# Shaping a minibinder against a bacterial DUF3892 domain-containing protein

The target is a bacterial DUF3892 domain-containing protein.

Target sequence: MAIRITCISKDNGYHENPNLAITHLGWINEETKESGKSTRLEIYFWIKNKNGYAYVTDVYGNRVKVITAETAHGTQYLKTEADNTVRNNLLSLPECK

Starting binder sequence: SARLLRAARAEVESFVNKMKKMPGGATAEDVRRFIQMVRRQVPDPARRRVTVAEDEKLLRRLQ

Predicted starting complex, target first:
Amino acid sequence: MAIRITCISKDNGYHENPNLAITHLGWINEETKESGKSTRLEIYFWIKNKNGYAYVTDVYGNRVKVITAETAHGTQYLKTEADNTVRNNLLSLPECK
Amino acid sequence: SARLLRAARAEVESFVNKMKKMPGGATAEDVRRFIQMVRRQVPDPARRRVTVAEDEKLLRRLQ
């Protein structure tokens, strides 16, 4: 079961970890083609606890897996698995309308 | 405070509605686990106590 992350919404706050600025993520359900917009914690839960597969498409058309992470302070957030190639795949997405 | 309580309820209600569209759907166990995850993010003890009571009402509506 898979979703593709298509856009993000960000807050106006300062964050040392810029992934923490992401408040909502837009997605499409690959099986049904339905779309939605969910909070960061909802997507985190779906990946972590429902074994959901989420990805973004990079500039070459490759799927880059979205994974869960926590800061040293315990704040739950999302990032892409390919840290050694493109660190800002989520942050490069367009703002959700 | 009342604002923090409304925010916690809104997050749980958003979860229920959004999970139905996601692959795998939403079960009562999913809602229960999500509620626990949200509670870890809420530092205010009064908000935690109120969210527990509202979470039980929401779980009954799902069943």
């Amino acid at each position: 079961m898979a979703i593709r992350i298509t856009c993000i919404s960000k807050d106006n706050g300062y964050h040392e970890n810029p992934n923490l600025a992401i408040t909502h993520l837009g997605w499409i359900n690959e099986e049904t083609k339905e779309s939605g917009k969910s909070t960061r914690l909802e997507i985190y839960f779906w990946i972590k606890n429902k074994n959901g597969y989420a990805y973004v498409t990079d500039v070459y058309g490759n799927r880059v897996k979205v994974i869960t992470a926590e800061t040293a302070h315990g704040t739950q957030y999302l990032k892409t698995e390919a840290d050694n190639t493109v660190r800002n795949n989520l942050l490069s997405l367009p703002e959700c309308k | 405070s009342a604002r923090l309580l409304r925010a916690a309820r809104a997050e749980v209600e958003s979860f229920v509605n959004k999970m139905k569209k996601m692959p795998g759907g939403a079960t009562a166990e999913d809602v229960r686990r999500f509620i626990q995850m949200v509670r870890r993010q809420v530092p205010d003890p009064a908000r935690r106590r109120v969210t527990v009571a509202e979470d039980e009402k929401l779980l009954r509506r799902l069943q």

All structures and outcomes here are computed predictions, untested by experiment.

## The binder's first loop and neighboring helices

Does pairing the binder changes Met22Phe and Met37Ala enhance binding? No, predicted binding falls. In the starting design, loop residue Met22 rests against the target's Ile3, Trp27 and Trp46, while Met37 in helix 2 covers its Leu41, Tyr44, Phe45 and Gln76. The candidate cannot be placed reliably, and neither change can be blamed alone. The start remains the working design.

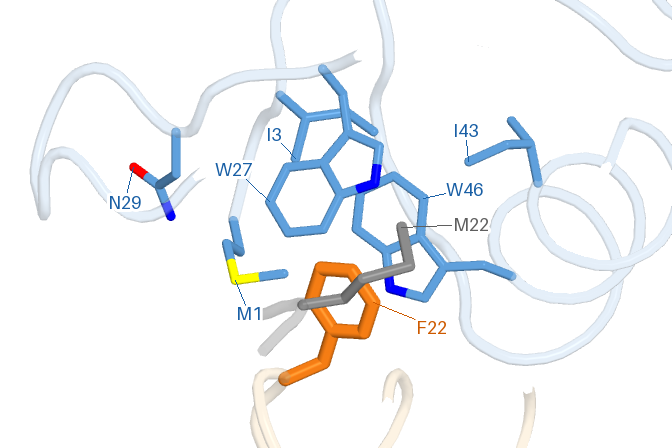
Met22Phe near target Ile3, Trp27 and Trp46, with the old side chain gray, the new one orange and target residues blue. In every panel, a dashed line is a polar contact in that particular model; the description keeps to bonds found in a majority of the models.

Does Asp30Lys loosen the binder's hold? Yes, the predicted hold is far weaker. Asp30 in helix 2 touches target Phe45 and forms a salt bridge with target Lys50. No dependable pose emerges, but lysine plausibly turns that attraction into repulsion.

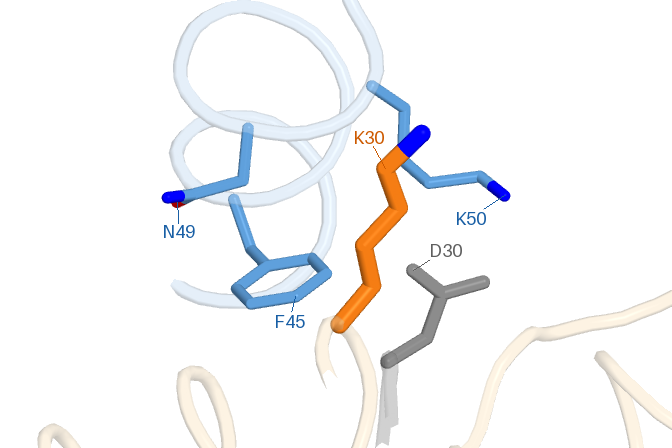
Asp30Lys laid onto the earlier pose, beside target Phe45 and Lys50.

Is Met22Leu expected to keep, gain or lose binding? It is likely to keep it. Leucine retains target Ile3, Trp27 and Trp46 and adds Ile43, although its loop neighbors lose target Asn29. A similarly sized hydrophobic side chain seems to suit this patch, but with no advantage, Met22 stays.

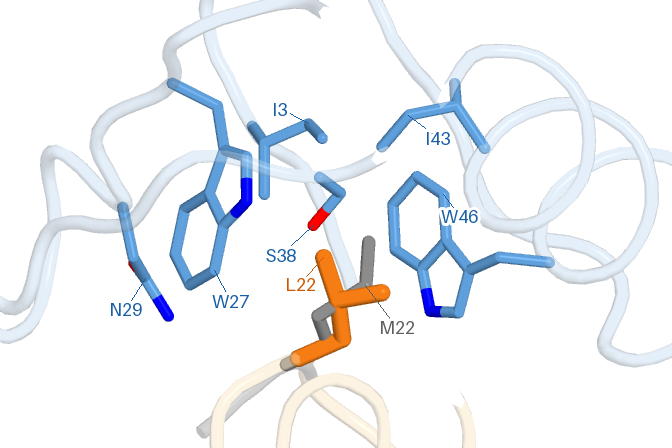
Met22Leu among target Ile3, Trp27, Ile43 and Trp46.

Do Met19Glu and Pro23Tyr together strengthen binding? No, they are predicted to reduce it. Met19 in helix 1 lies against target Trp46 and Lys50, and Pro23 in the loop meets target Met1, Ile3, Asn29 and Trp46. Either added charge or added bulk could disturb this largely nonpolar surface, but the candidate's placement is uncertain.

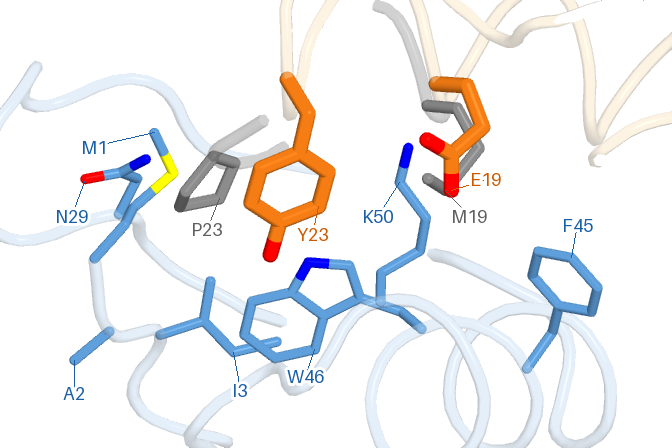
Pro23Tyr and Met19Glu near target Met1, Ile3, Trp46 and Lys50.

Does Met37Val weaken the grip on the target? No, the modelled grip is about the same. Valine keeps target Leu41 but gives up Tyr44, Phe45 and Gln76, while binder Gly25 gains a backbone hydrogen bond to target Lys50. Methionine's full reach appears dispensable, though the working design retains it.

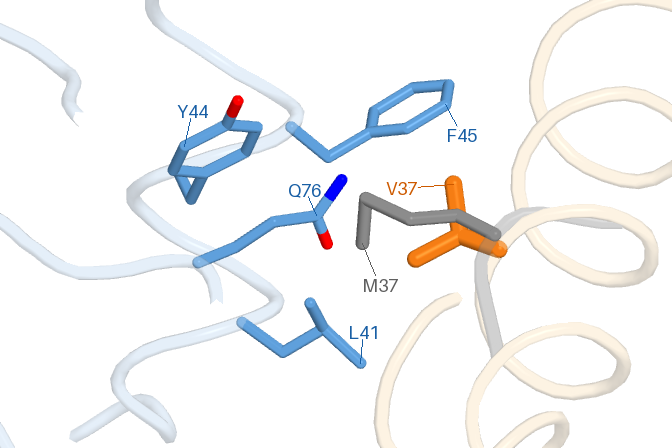
Met37Val beside target Leu41, Tyr44, Phe45 and Gln76.

Should Met22Trp with Met37His keep, gain or lose binding? This candidate is likely to lose binding. Both flexible methionines become rigid rings, and no trustworthy pose results. The rings may fit poorly against the target's hydrophobic patches, though their effects cannot be separated.

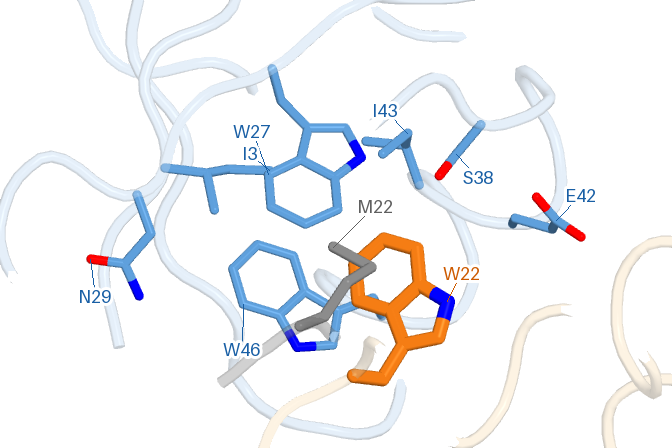
Met22Trp near target Ile3, Trp27 and Trp46.

## Helix 2 and the surface around target Phe45

Does Asp30Trp enhance binding? No, computed binding drops. The new contacts are unresolved, but tryptophan cannot reproduce aspartate's salt bridge to target Lys50, which probably matters more than offering a ring to target Phe45.

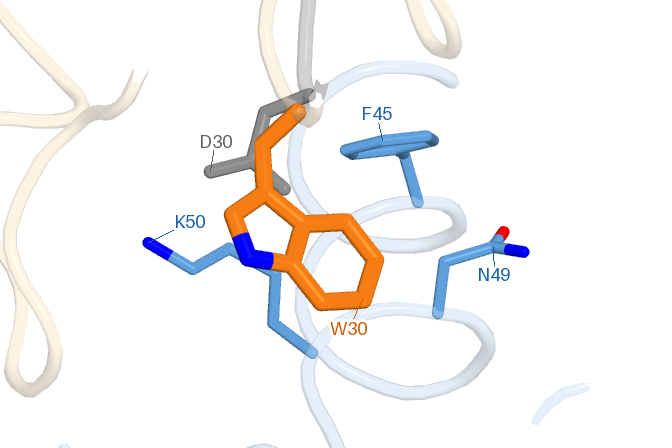
Asp30Trp beside target Phe45, Asn49 and Lys50.

Does Phe34Thr reduce how well the binder holds on? Yes, a weaker hold is predicted. Phe34 in helix 2 spans target Leu41, Glu42 and Phe45. Small, polar threonine presumably cannot fill that space, although there is no reliable pose to confirm it.

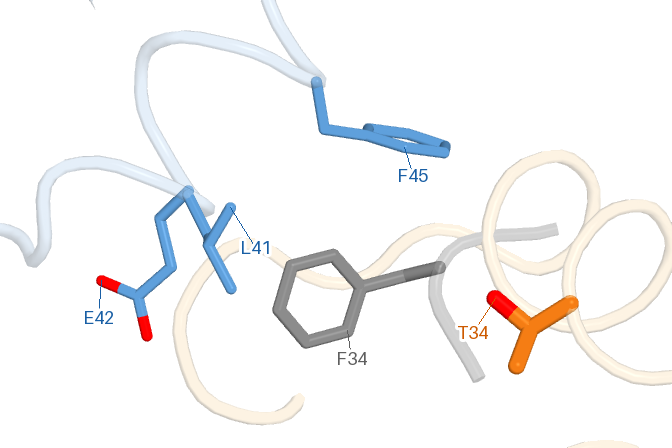
Phe34Thr laid onto the earlier pose, facing target Leu41, Glu42 and Phe45.

Will Phe15Met with Gln41Lys keep, gain or lose binding? Binding is expected to stay about level. Phe15 in helix 1 sits against target Glu42 and Phe45, whereas methionine only grazes Glu42. In helix 2, Gln41's hydrogen bond to target Gln76 gives way to glancing contacts. Other contacts rearrange, and gains such as binder Met19 reaching target Phe45 may offset the losses. Neither change is kept.

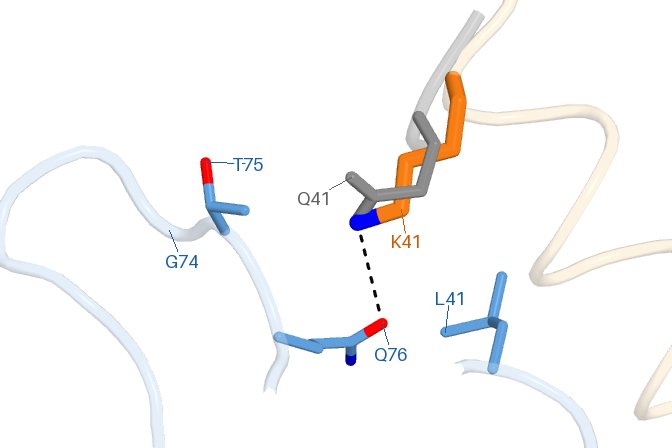
Gln41Lys near target Leu41, Gly74 and Gln76.

Does Arg40Gly improve binding? No, predicted binding is essentially unaltered. Arg40 in helix 2 merely brushes target Gln76, and glycine makes no lasting contact, so there seems little to lose. Arg40 stays.

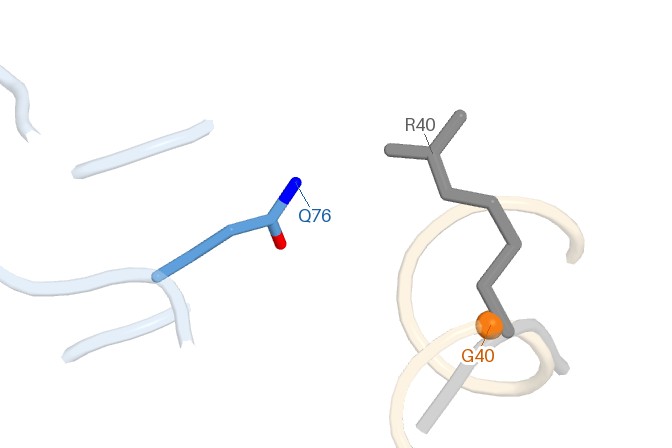
Arg40Gly beside target Gln76.

Does Asp30Pro weaken the hold? Yes, the computed hold is reduced. The binder has no settled placement, and proline may distort helix 2. Like lysine and tryptophan, it also removes the negative charge facing target Lys50, suggesting a shared cause.

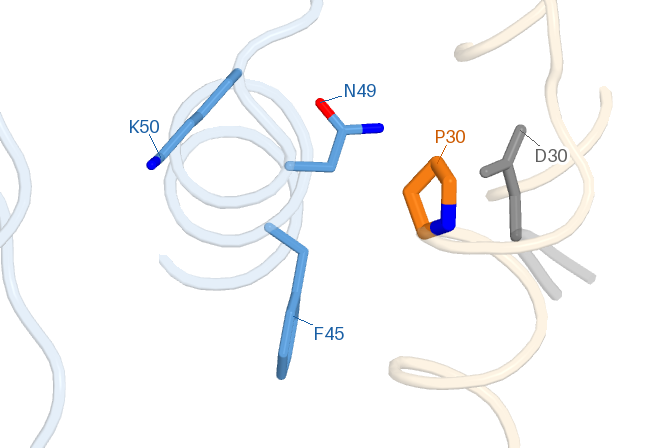
Asp30Pro near target Phe45, Asn49 and Lys50.

## Helix 1 and the loop near target Trp27

Are Asn17Lys and Lys18Leu together expected to keep, gain or lose binding? They are likely to gain binding, and this candidate becomes the working design. Lys18 in helix 1 touches target Lys37 and hydrogen bonds to its backbone; leucine instead settles against target Trp27 and Glu42. Position 17 has no stable contact before or after. The pose shifts, with binder Lys21 trading target Asn29 for Glu34 and Ser35. Leucine's nonpolar fit against Trp27 is a plausible cause, but neither change is tested alone.

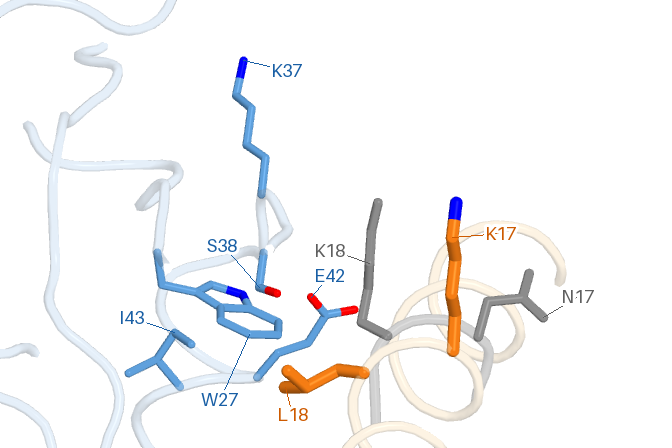
Lys18Leu and Asn17Lys near target Trp27, Lys37 and Glu42.

Does Pro23Arg enhance binding? Yes, predicted binding improves, and the change is carried forward. In the working design, this loop proline touches only target Met1. Arginine has no persistent partner, and binder Phe15 loses its packing against target Glu42, so the contacts do not explain the gain.

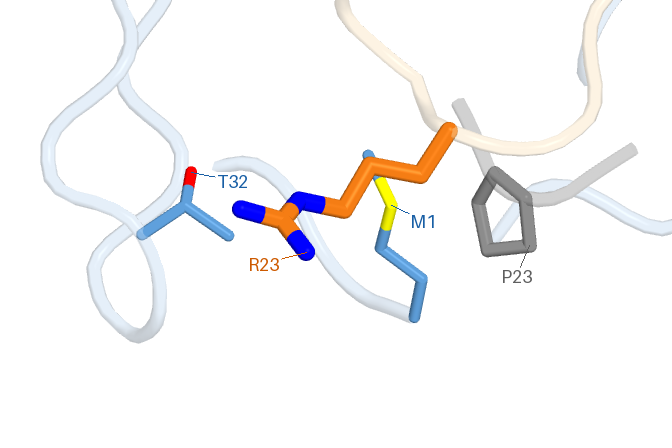
Pro23Arg near target Met1 and Thr32.

## The helical face and the loop after helix 2

Do Met37Ala and Pro43Asp loosen the hold? Yes, it is predicted to slacken. Alanine keeps only target Leu41, losing Tyr44, Phe45 and Gln76, while loop position 43 makes no steady contact either way. Valine earlier shed the same partners harmlessly, so their loss alone is a doubtful explanation. Alanine's smaller size or the altered loop could be responsible.

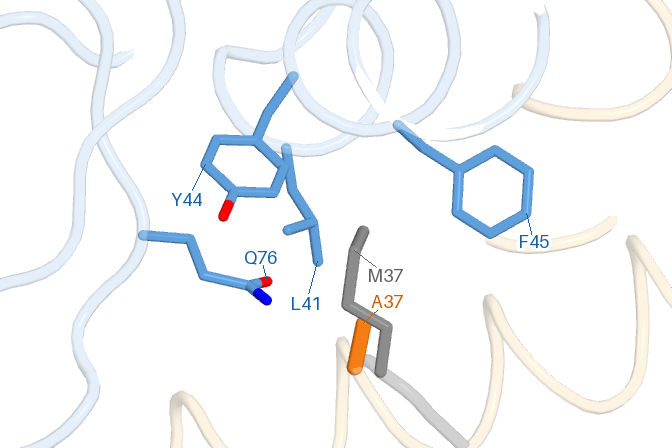
Met37Ala facing target Leu41, Tyr44, Phe45 and Gln76.

Should Phe15Ile keep, gain or lose binding? It is likely to lose a great deal. Isoleucine touches target Glu42 but lacks phenylalanine's backbone hydrogen bond to it and its contact with target Phe45. Since methionine was tolerated in an earlier pair, a ring may not be essential; isoleucine's branching near the backbone may fit this helix position badly.

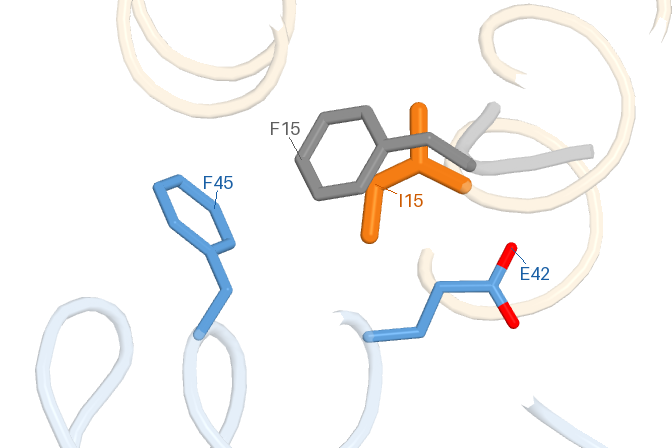
Phe15Ile beside target Glu42 and Phe45.

Does Asp44Glu strengthen binding? No, modelled binding declines. This loop aspartate hydrogen bonds to target His15. The longer glutamate loses that bond, leans on target Leu20 and approaches target Glu16, where like charges probably repel.

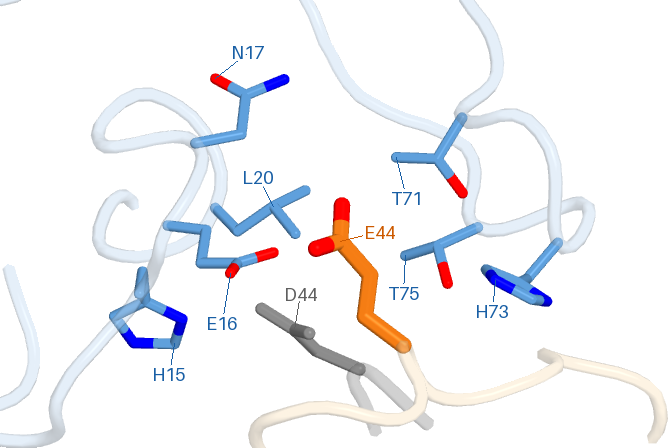
Asp44Glu near target His15, Glu16 and Leu20.

Do Phe34Arg and Gln41Tyr reduce the binder's grip? Yes, the predicted grip is much weaker. Phe34 covers target Leu41, Glu42 and Phe45, while Gln41 touches target Leu41 and hydrogen bonds to the backbone of target Gly74. The candidate has no dependable pose. Harm from losing the ring would agree with Phe34Thr, but tyrosine may contribute too.

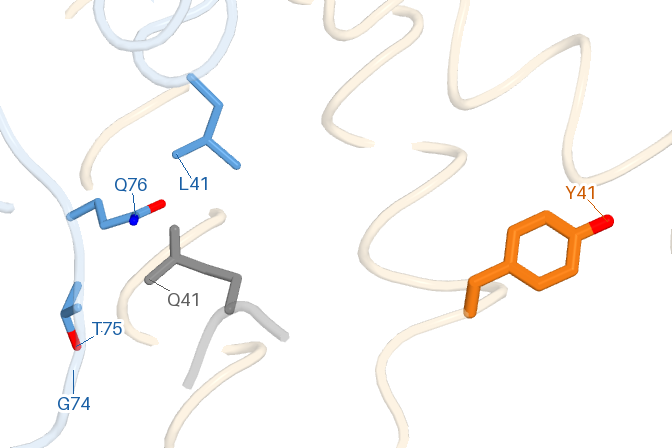
Gln41Tyr laid onto the earlier pose, near target Leu41, Gly74 and Gln76.

## The edges of the interface

Is Arg23Trp expected to keep, gain or lose binding? A large loss is likely. Tryptophan rests against target Lys50, where arginine has no regular contact. It might disturb that lysine's pairing with binder Asp30, but no lost contact accounts for the result.

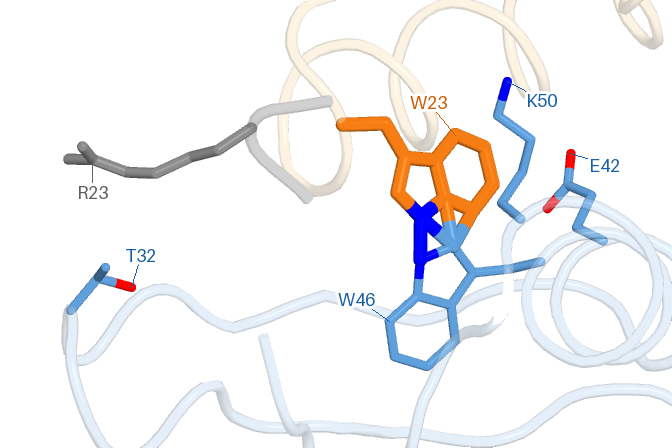
Arg23Trp near target Trp46 and Lys50.

Does Asp55Phe enhance binding? Yes, predicted binding rises greatly, and the change joins the working design. Asp55 in helix 3 has no lasting target contact, and phenylalanine only skims target Glu42. The pose shifts, however: binder Glu11 now touches and hydrogen bonds to target Thr39, despite nearing the like charge of Glu42. Binder Lys21 leaves target Trp27 and Ser35, and binder Met22 leaves target Ile3. The benefit may therefore be indirect, through a reseating of the helices.

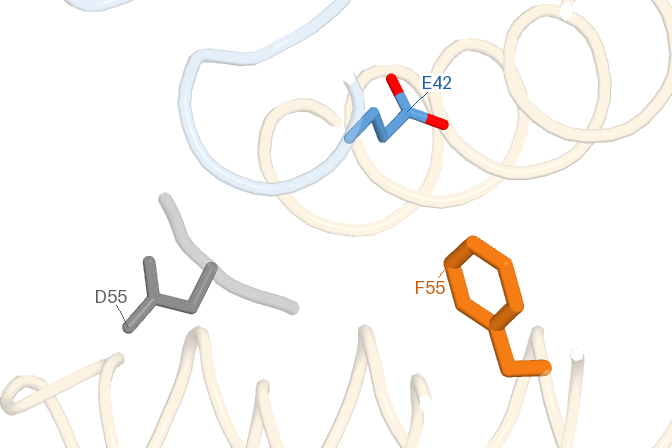
Asp55Phe near target Glu42, with the old binder laid onto the new pose.

## The whole interface

The best design overall carries Asn17Lys, Lys18Leu, Pro23Arg and Asp55Phe. It is predicted to bind far better than the start, with a confidently modelled interface.

Final binder sequence: SARLLRAARAEVESFVKLMKKMRGGATAEDVRRFIQMVRRQVPDPARRRVTVAEFEKLLRRLQ

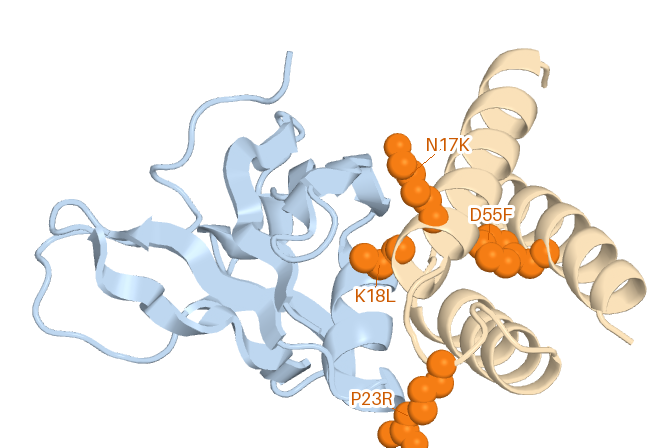
The final complex, with the target pale blue, the binder pale orange and side chains that differ from the start as orange spheres.

The predictions favor a hydrophobic binder face over the target helix running from Leu41 to Lys50. Binder Phe15, Met19, Phe34 and Met37 surround target Phe45, while binder Leu18 reaches target Trp27, Ile43 and Trp46. Position 34 appears to need a large nonpolar side chain, whereas positions 22 and 37 accept leucine and valine, respectively, in the starting design.

Around that face, the predictions favor short acidic side chains at binder positions 30 and 44, with Asp30 paired to target Lys50. Binder Glu11, Ser14, Lys17 and Gln41 add hydrogen bonds. Arg23 and Phe55 are also favored in the binder, despite little direct contact.

The binder changes to avoid, by these predictions, are replacing Asp30, lengthening Asp44, and placing threonine at 34, isoleucine at 15 or tryptophan at 23. Aromatic rings at 22, alanine or histidine at 37, glutamate at 19 and arginine at 34 are also suspect, although each appears only alongside another change.